# Designing a minibinder for a GNAT family N-acetyltransferase

Target sequence: MPMIIRPIQNKDLASASLAISEATQACTALDQTDVAEFLASWNETANSLLHEPEPNHAITLVAQMGDEVVAVVQLNQDGEIKLFYVTPRWQRRGIGRALLAELALNAQCMNINSLQIYSSNNARLFFLEHGFHAEQHDFSDWLVADLTKWKIKYEQQTTH

Starting binder: DVRERRKRIERRVREIVEENPDATLVEIRDIAQEELPDLIENPDDLPVMFAVVFALVMERERQ

Structure prediction before any mutation:
């Protein structure tokens, strides 16, 4: 499988925006113009952060299949996942898991031992299946993963 | 400190959504950006604010 996971670039912004838009397609009650404007401002912010060098702020990774971006993840230095989207047609094909594995490796290199994400409906089950759990002492929908329990053994046995 | 700031952002955005039950994603975004000085001081918080706004508004609309 010719999947490439790499940092986001300016050329990816249109494909990343499309991936996010496809992930939100089930929300038909909202004004499509409002959703598009909101996502445009989100993508504008991601573009601004993209111009800043790693490791200053966040790591933004994309999964690429051929010439298409099919998934996006963004991690802060505190271990919070700010974005996690896989296009619907590529879901449940191991792309999300591969993206999490690469993200977890990056987090451990930054001495981050837990990941946090504010979950959405469908993504919630995915994260629960991949080592995240709900914080029962907090009424928010945050999910947390303890990376010290993940037995990550340098999954990159070949360099890219 | 960073965890406290993130929880403050989530709490304030939740209040904004509750105080403005008819507000759109863009309207909530604008209110949050004007009210949360942490977003000016910590630009890395902006994607968190976007994610929380998106999640809470979408949850509201599914009900």
């Amino acid at each position: 499988m010719p999947m490439i996971i790499r940092p986001i670039q300016n050329k990816d912004l249109a494909s990343a925006s499309l991936a996010i838009s496809e992930a939100t397609q089930a929300c038909t009650a909202l004004d499509q113009t409002d959703v598009a404007e909101f996502l445009a401002s989100w993508n504008e912010t991601a573009n601004s952060l993209l111009h800043e060098p790693e490791p200053n702020h966040a790591i933004t990774l994309v999964a690429q299949m051929g010439d298409e971006v099919v998934a996006v993840v963004q991690l802060n230095q505190d271990g919070e996942i700010k974005l996690f989207y896989v296009t619907p047609r590529w879901q449940r094909r191991g792309i999300g898991r591969a993206l999490l594995a690469e993200l977890a490796l990056n987090a451990q290199c930054m001495n981050i031992n837990s990941l946090q994400i504010y979950s959405s409906n469908n993504a919630r089950l995915f994260f629960l299946e991949h080592g995240f759990h709900a914080e029962q002492h907090d009424f928010s929908d945050w999910l947390v993963a303890d990376l010290t329990k993940w037995k990550i053994k340098y999954e990159q046995q070949t360099t890219h | 400190d960073v965890r406290e700031r993130r929880k403050r952002i989530e709490r304030r955005v939740r209040e904004i959504v509750e105080e403005n039950p008819d507000a759109t994603l863009v309207e909530i975004r604008d209110i949050a950006q004007e009210e949360l000085p942490d977003l000016i001081e910590n630009p890395d918080d902006l994607p968190v604010m976007f994610a929380v706004v998106f999640a809470l508004v979408m949850e509201r609309e599914r009900q």

All structures and binding effects described here come from computation, not from measurement.

## The ends of the binder's helix 3

What does D44S/E61R do to the starting binder?

Result: Predicted affinity rises sharply, and this design becomes the current lead. Binder D44 sits near the target's like-charged E52, whereas serine hydrogen-bonds to target E54 and keeps the backbone hydrogen bond to K82. At the helix's other end, E61 rests against target L30, while arginine forms a salt bridge with D34. Both edits plausibly suit an acidic surface, but their shares cannot be separated.

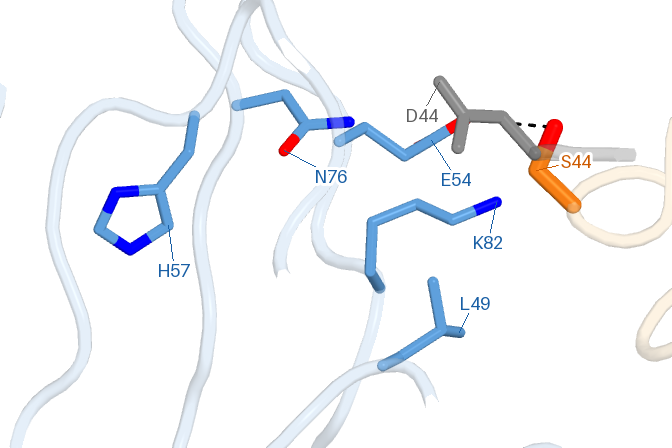
D44S among target L49, E54, H57, N76 and K82, with the old side chain gray, the new one orange and target residues blue. Only one of the repeated predictions is pictured each time, with dashes for its possible hydrogen bonds; the text counts only contacts that most of the models share.

## The face of the binder's helix 1

How does R6H compare with the current lead?

Result: Predicted binding is essentially unchanged, and the edit is set aside. Histidine replaces a salt bridge to target E80 with a hydrogen bond and still touches W142. It also removes a positive charge near target K82, which may offset the lost bridge.

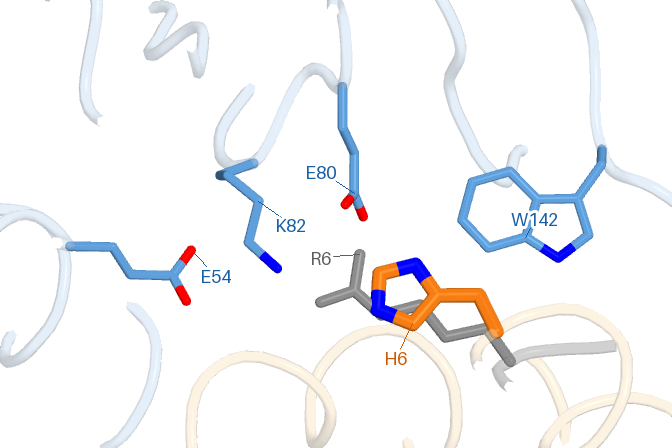
R6H with target E54, E80, K82 and W142.

What happens when an acid is shortened, with E10D?

Result: The design is predicted to bind more tightly and becomes the current lead. Glutamate lies against target Y118 and hydrogen-bonds to the backbone of D141. Aspartate instead hydrogen-bonds to Y118 and touches both Y118 and F139, while binder R3 gains contact with target W142. The charge remains near D141, so a closer fit is the likelier explanation.

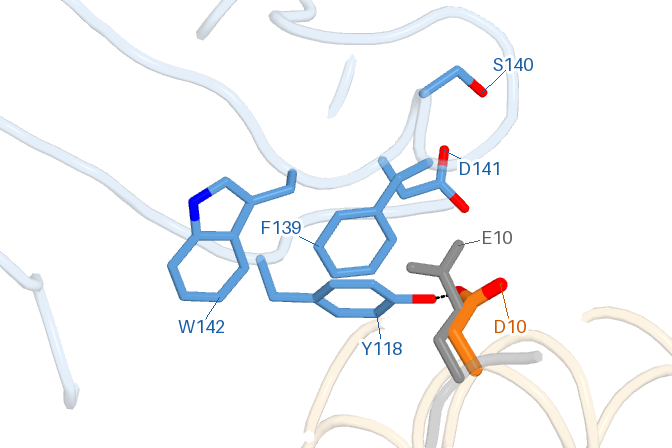
E10D with target Y118, F139, S140, D141 and W142.

What is the effect of R3K/R14V?

Result: Predicted affinity falls, so neither edit is kept. Lysine retains binder R3's salt bridge to target E135 and contact with W142, but loses the hydrogen bond to Q116. Valine gives up R14's salt bridge to target D141 and finds no lasting partner. Either loss could contribute.

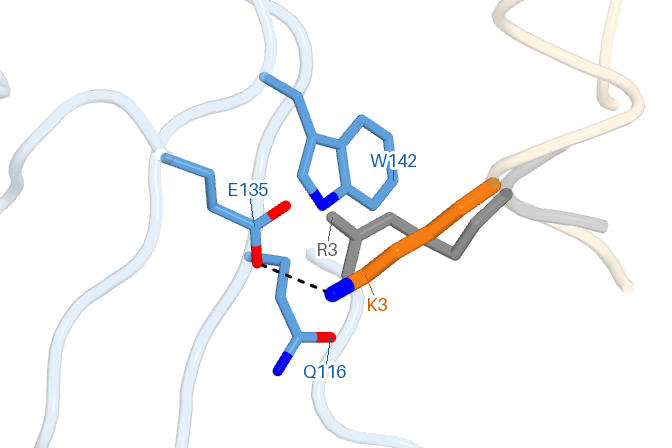
R3K with target Q116, E135 and W142.

## Helix 3 and the binder's position 10

How does the design fare with F50L/A55Y, both in helix 3?

Result: It is expected to be a much weaker binder and is dropped. Binder F50 spans target F38, S41, W42 and T45, while leucine reaches only F38 and W42. A55 just grazes target S120, whereas tyrosine presses against S120 and N121. The salt bridge from binder R29 to target E37 also disappears. Leucine may underfill its site, or tyrosine's bulk may shift the binder.

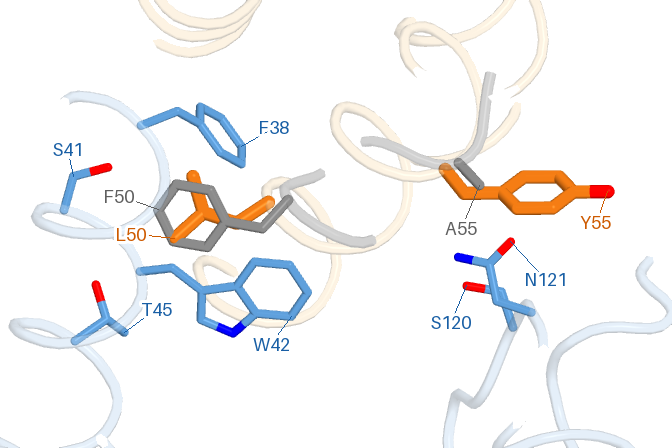
F50L and A55Y with target F38, S41, W42, T45, S120 and N121.

What comes of D10G/F50I?

Result: The pair is predicted to diminish binding greatly and is discarded. No reliable bound structure emerges, so the new contacts are unknown. Glycine removes the side chain that meets target Y118 and F139 and may loosen helix 1, while isoleucine lacks the broad ring that lies against target F38 and W42. Either could be responsible.

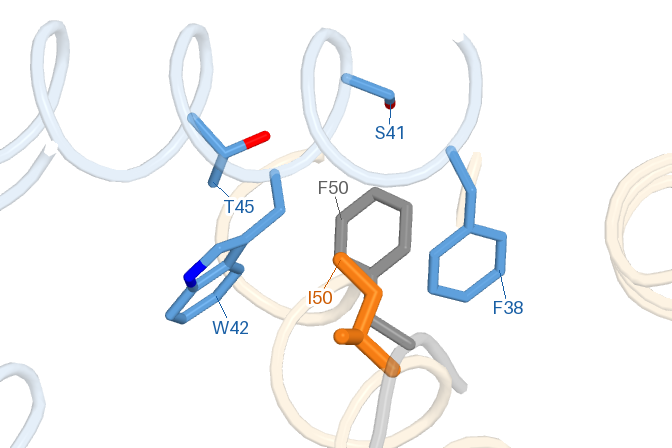
F50I with target F38, S41, W42 and T45.

What does S44E do at the start of helix 3?

Result: Predicted affinity falls steeply, and serine stays. Glutamate loses the hydrogen bonds to target E54 and K82 and puts a negative charge beside E54. Binder L46 also loses contact with target T45. Repulsion is a reasonable inference, since the original aspartate here likewise sits near a target acid.

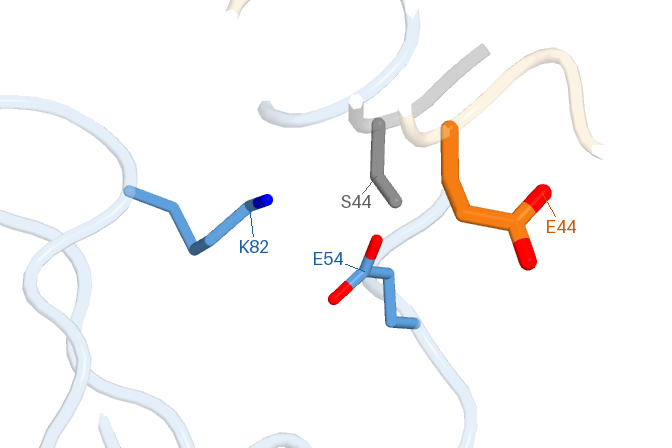
S44E with target E54 and K82.

## Charged side chains and the middle of the interface

What follows from K7I in helix 1?

Result: The design is predicted to bind far worse and is not kept. Binder K7 lies along target D138 and F139 and forms a salt bridge with D138. Isoleucine is shorter, branched and uncharged, and may suit this partly polar site poorly. Its placement is too uncertain to show which difference matters.

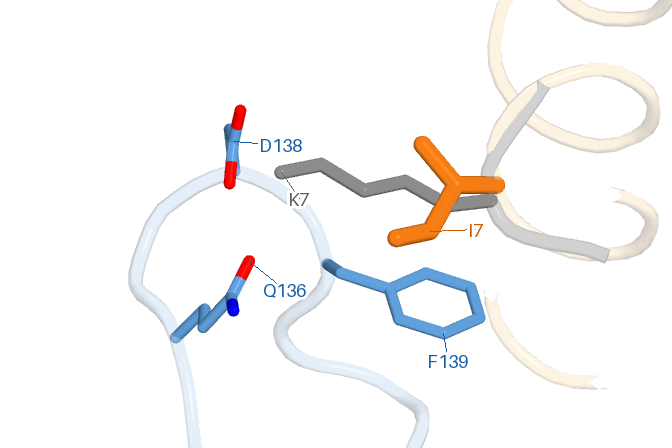
K7I laid onto the earlier design's pose, with target Q136, D138 and F139.

How does R29E/F50L affect binding?

Result: Predicted affinity drops a long way, and both edits are discarded. Binder R29, in helix 2, forms a salt bridge with target E37, hydrogen-bonds to S41 and touches F38. Glutamate would face E37 with a like charge, while leucine again removes the neighbouring ring at position 50. With no dependable model of the complex, neither can be singled out.

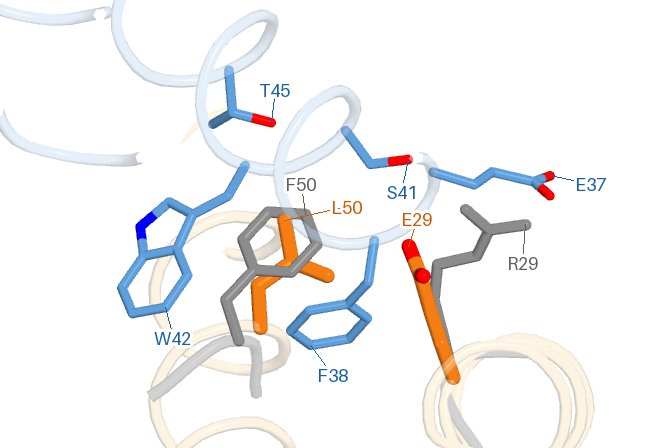
F50L and R29E laid onto the earlier design's pose, with target E37, F38, S41, W42 and T45.

What about R6V/D10S, one turn apart in helix 1?

Result: This design is expected to be a far weaker binder and is set aside. Its position on the target is unresolved. Valine cannot reproduce R6's polar link to target E80, which histidine preserves, and serine may be too short to replace D10 against target Y118 and F139. Both explanations remain tentative.

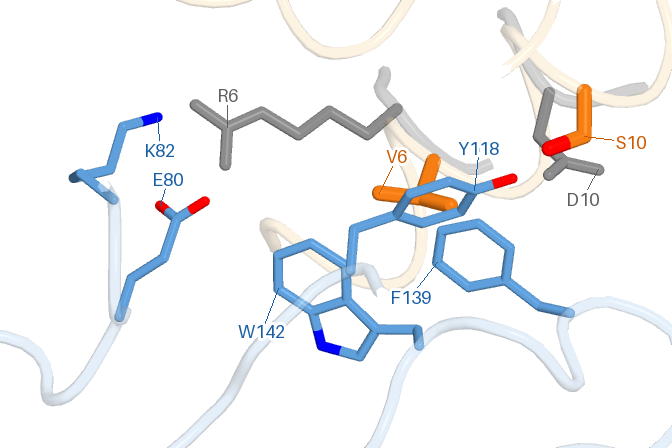
R6V and D10S laid onto the earlier design's pose, with target E80, K82, Y118, F139 and W142.

What does R6H/P47L do?

Result: The pair is predicted to boost binding, and this design becomes the current lead. Histidine again hydrogen-bonds to target E80 and touches W142. Early in helix 3, P47 meets only target T45, but leucine reaches T45, A46 and L49, and binder P43 now touches L49 too. R6H alone was neutral in an earlier lead, so leucine's wider nonpolar contact probably drives the gain.

The salt bridges from binder R3 to target E135 and from binder K7 to target D138 both vanish, while K7 gains contact with W142. The lost bridge alone may therefore not explain K7I.

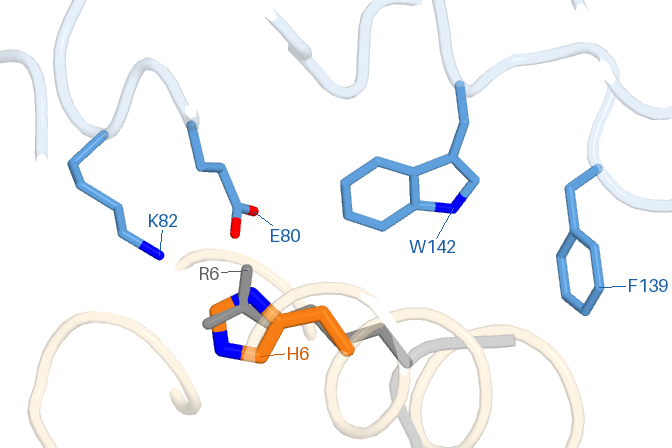
R6H with target E80, K82, F139 and W142.

## The target's F38 helix and the binder's position 3

Does V53T, in helix 3, change the prediction?

Result: Predicted affinity holds about level, and valine stays. Threonine is similar in shape and touches target F38 just as valine does. Binder K7 loses contact with target W142, with no evident cost.

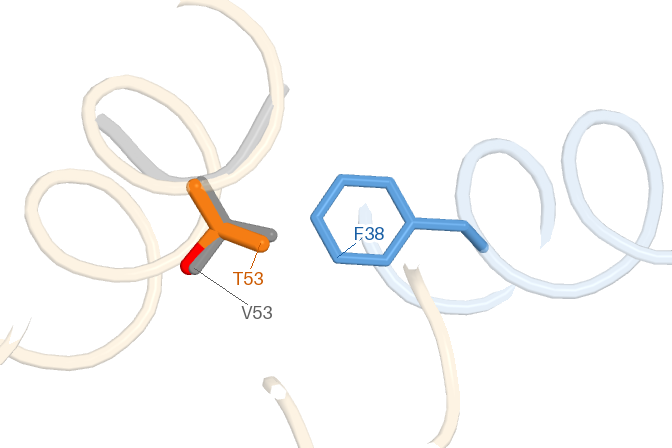
V53T with target F38.

What does an added hydroxyl do in F50Y?

Result: The design is predicted to bind about equally well, so the current lead stands. Tyrosine covers target F38, S41, W42 and T45 as phenylalanine does, suggesting that the ring is what counts. Binder K7's contact with target W142 and binder R14's salt bridge to target D141 are lost, so neither appears essential.

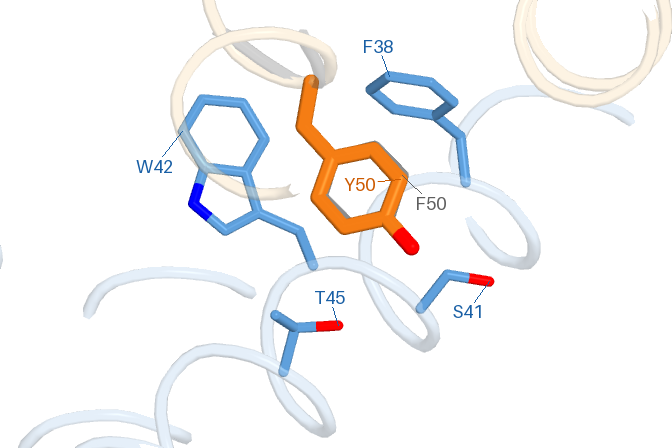
F50Y with target F38, S41, W42 and T45.

How does L25R play out at the start of helix 2?

Result: The edit is predicted to diminish binding severely and is dropped. Binder L25 nestles against target D34, V35 and F38, and its backbone hydrogen-bonds to D34. Arginine yields no trustworthy arrangement of the two proteins. Although D34 is acidic, the side chain's surroundings are largely nonpolar and probably disfavor a charge.

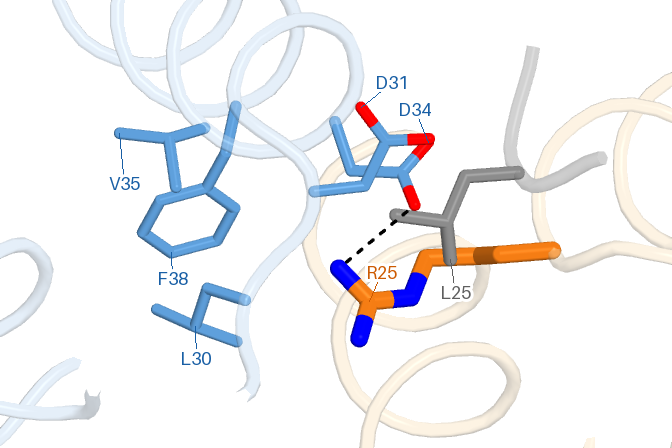
L25R with target L30, D31, D34, V35 and F38.

What is the outcome of R3L/M58E, in helices 1 and 3?

Result: Predicted binding is much the same, and the edits are not carried forward. Leucine exchanges R3's hydrogen bonds to target D78 and S114 for contact with E80, while still touching Q116. Glutamate leaves M58's partner, target V35, to touch L30 and hydrogen-bond to N121. Binder L25 also shifts from target D34 toward L30 and Q32. Gains and losses may cancel.

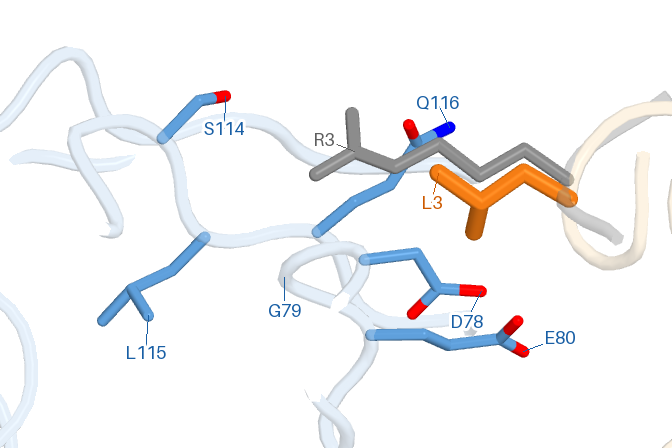
R3L with target D78, G79, E80, S114, L115 and Q116.

What happens with L25D?

Result: The design is predicted to bind much more weakly and is discarded. Its bound structure is uncertain, but aspartate would remove leucine's nonpolar contact with target V35 and F38 and bring an acid close to D34. Both charges fare badly here, which points to a need for a hydrophobic side chain.

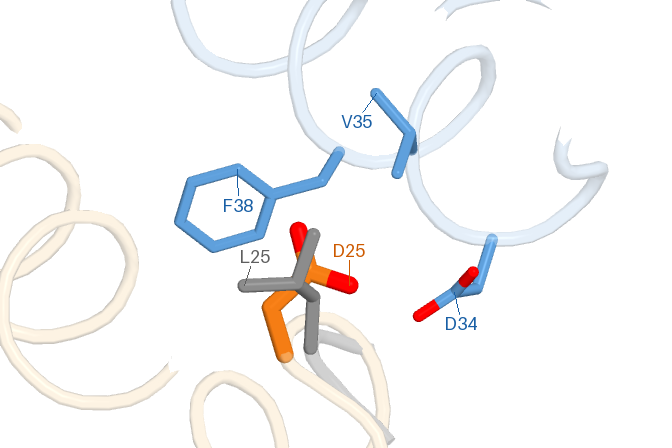
L25D laid onto the earlier design's pose, with target D34, V35 and F38.

## The whole interface

The best design carries R6H/E10D/D44S/P47L/E61R and is predicted to bind far better than the starting binder, with a confidently modelled interface.

Final binder: DVRERHKRIDRRVREIVEENPDATLVEIRDIAQEELPDLIENPSDLLVMFAVVFALVMERRRQ

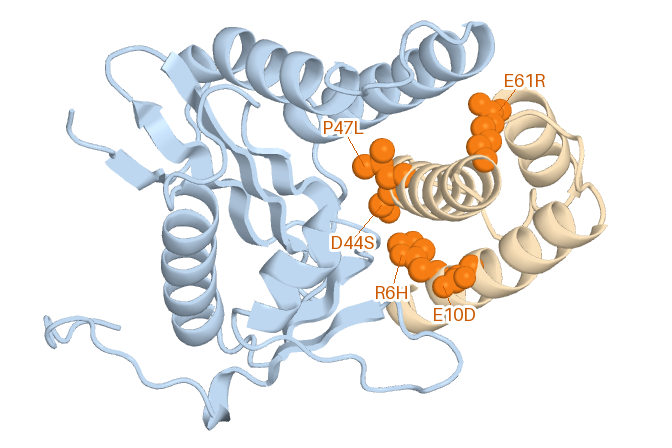
The final complex, with the target pale blue, the binder pale orange and side chains that differ from the start shown as orange spheres.

## What this target wants from a binder

The predictions favor nonpolar coverage of the target surface from V35 to L49, centred on F38 and W42. Binder L25, V26, L47, F50, V53 and F54 supply much of it. Position 25 appears to need a hydrophobic side chain, and leucine seems to suit 47. Position 50 accepts phenylalanine or tyrosine, while every design with leucine or isoleucine there fares poorly, though always alongside another edit.

Around this core, the predictions favor complementing the target's acids: binder R29 faces E37, R61 faces D34, and the neutral S44 hydrogen-bonds to E54. In helix 1, they favor histidine or arginine at 6 beside target E80, lysine over isoleucine at 7, and aspartate over glutamate at 10, near target F139 and W142. Binder positions 3, 53 and 58 appear more tolerant.

The clearest things to avoid are a charge at binder position 25, an acid at 44 and isoleucine at 7. Paired edits also caution against an acid at 29, and against glycine or serine at 10.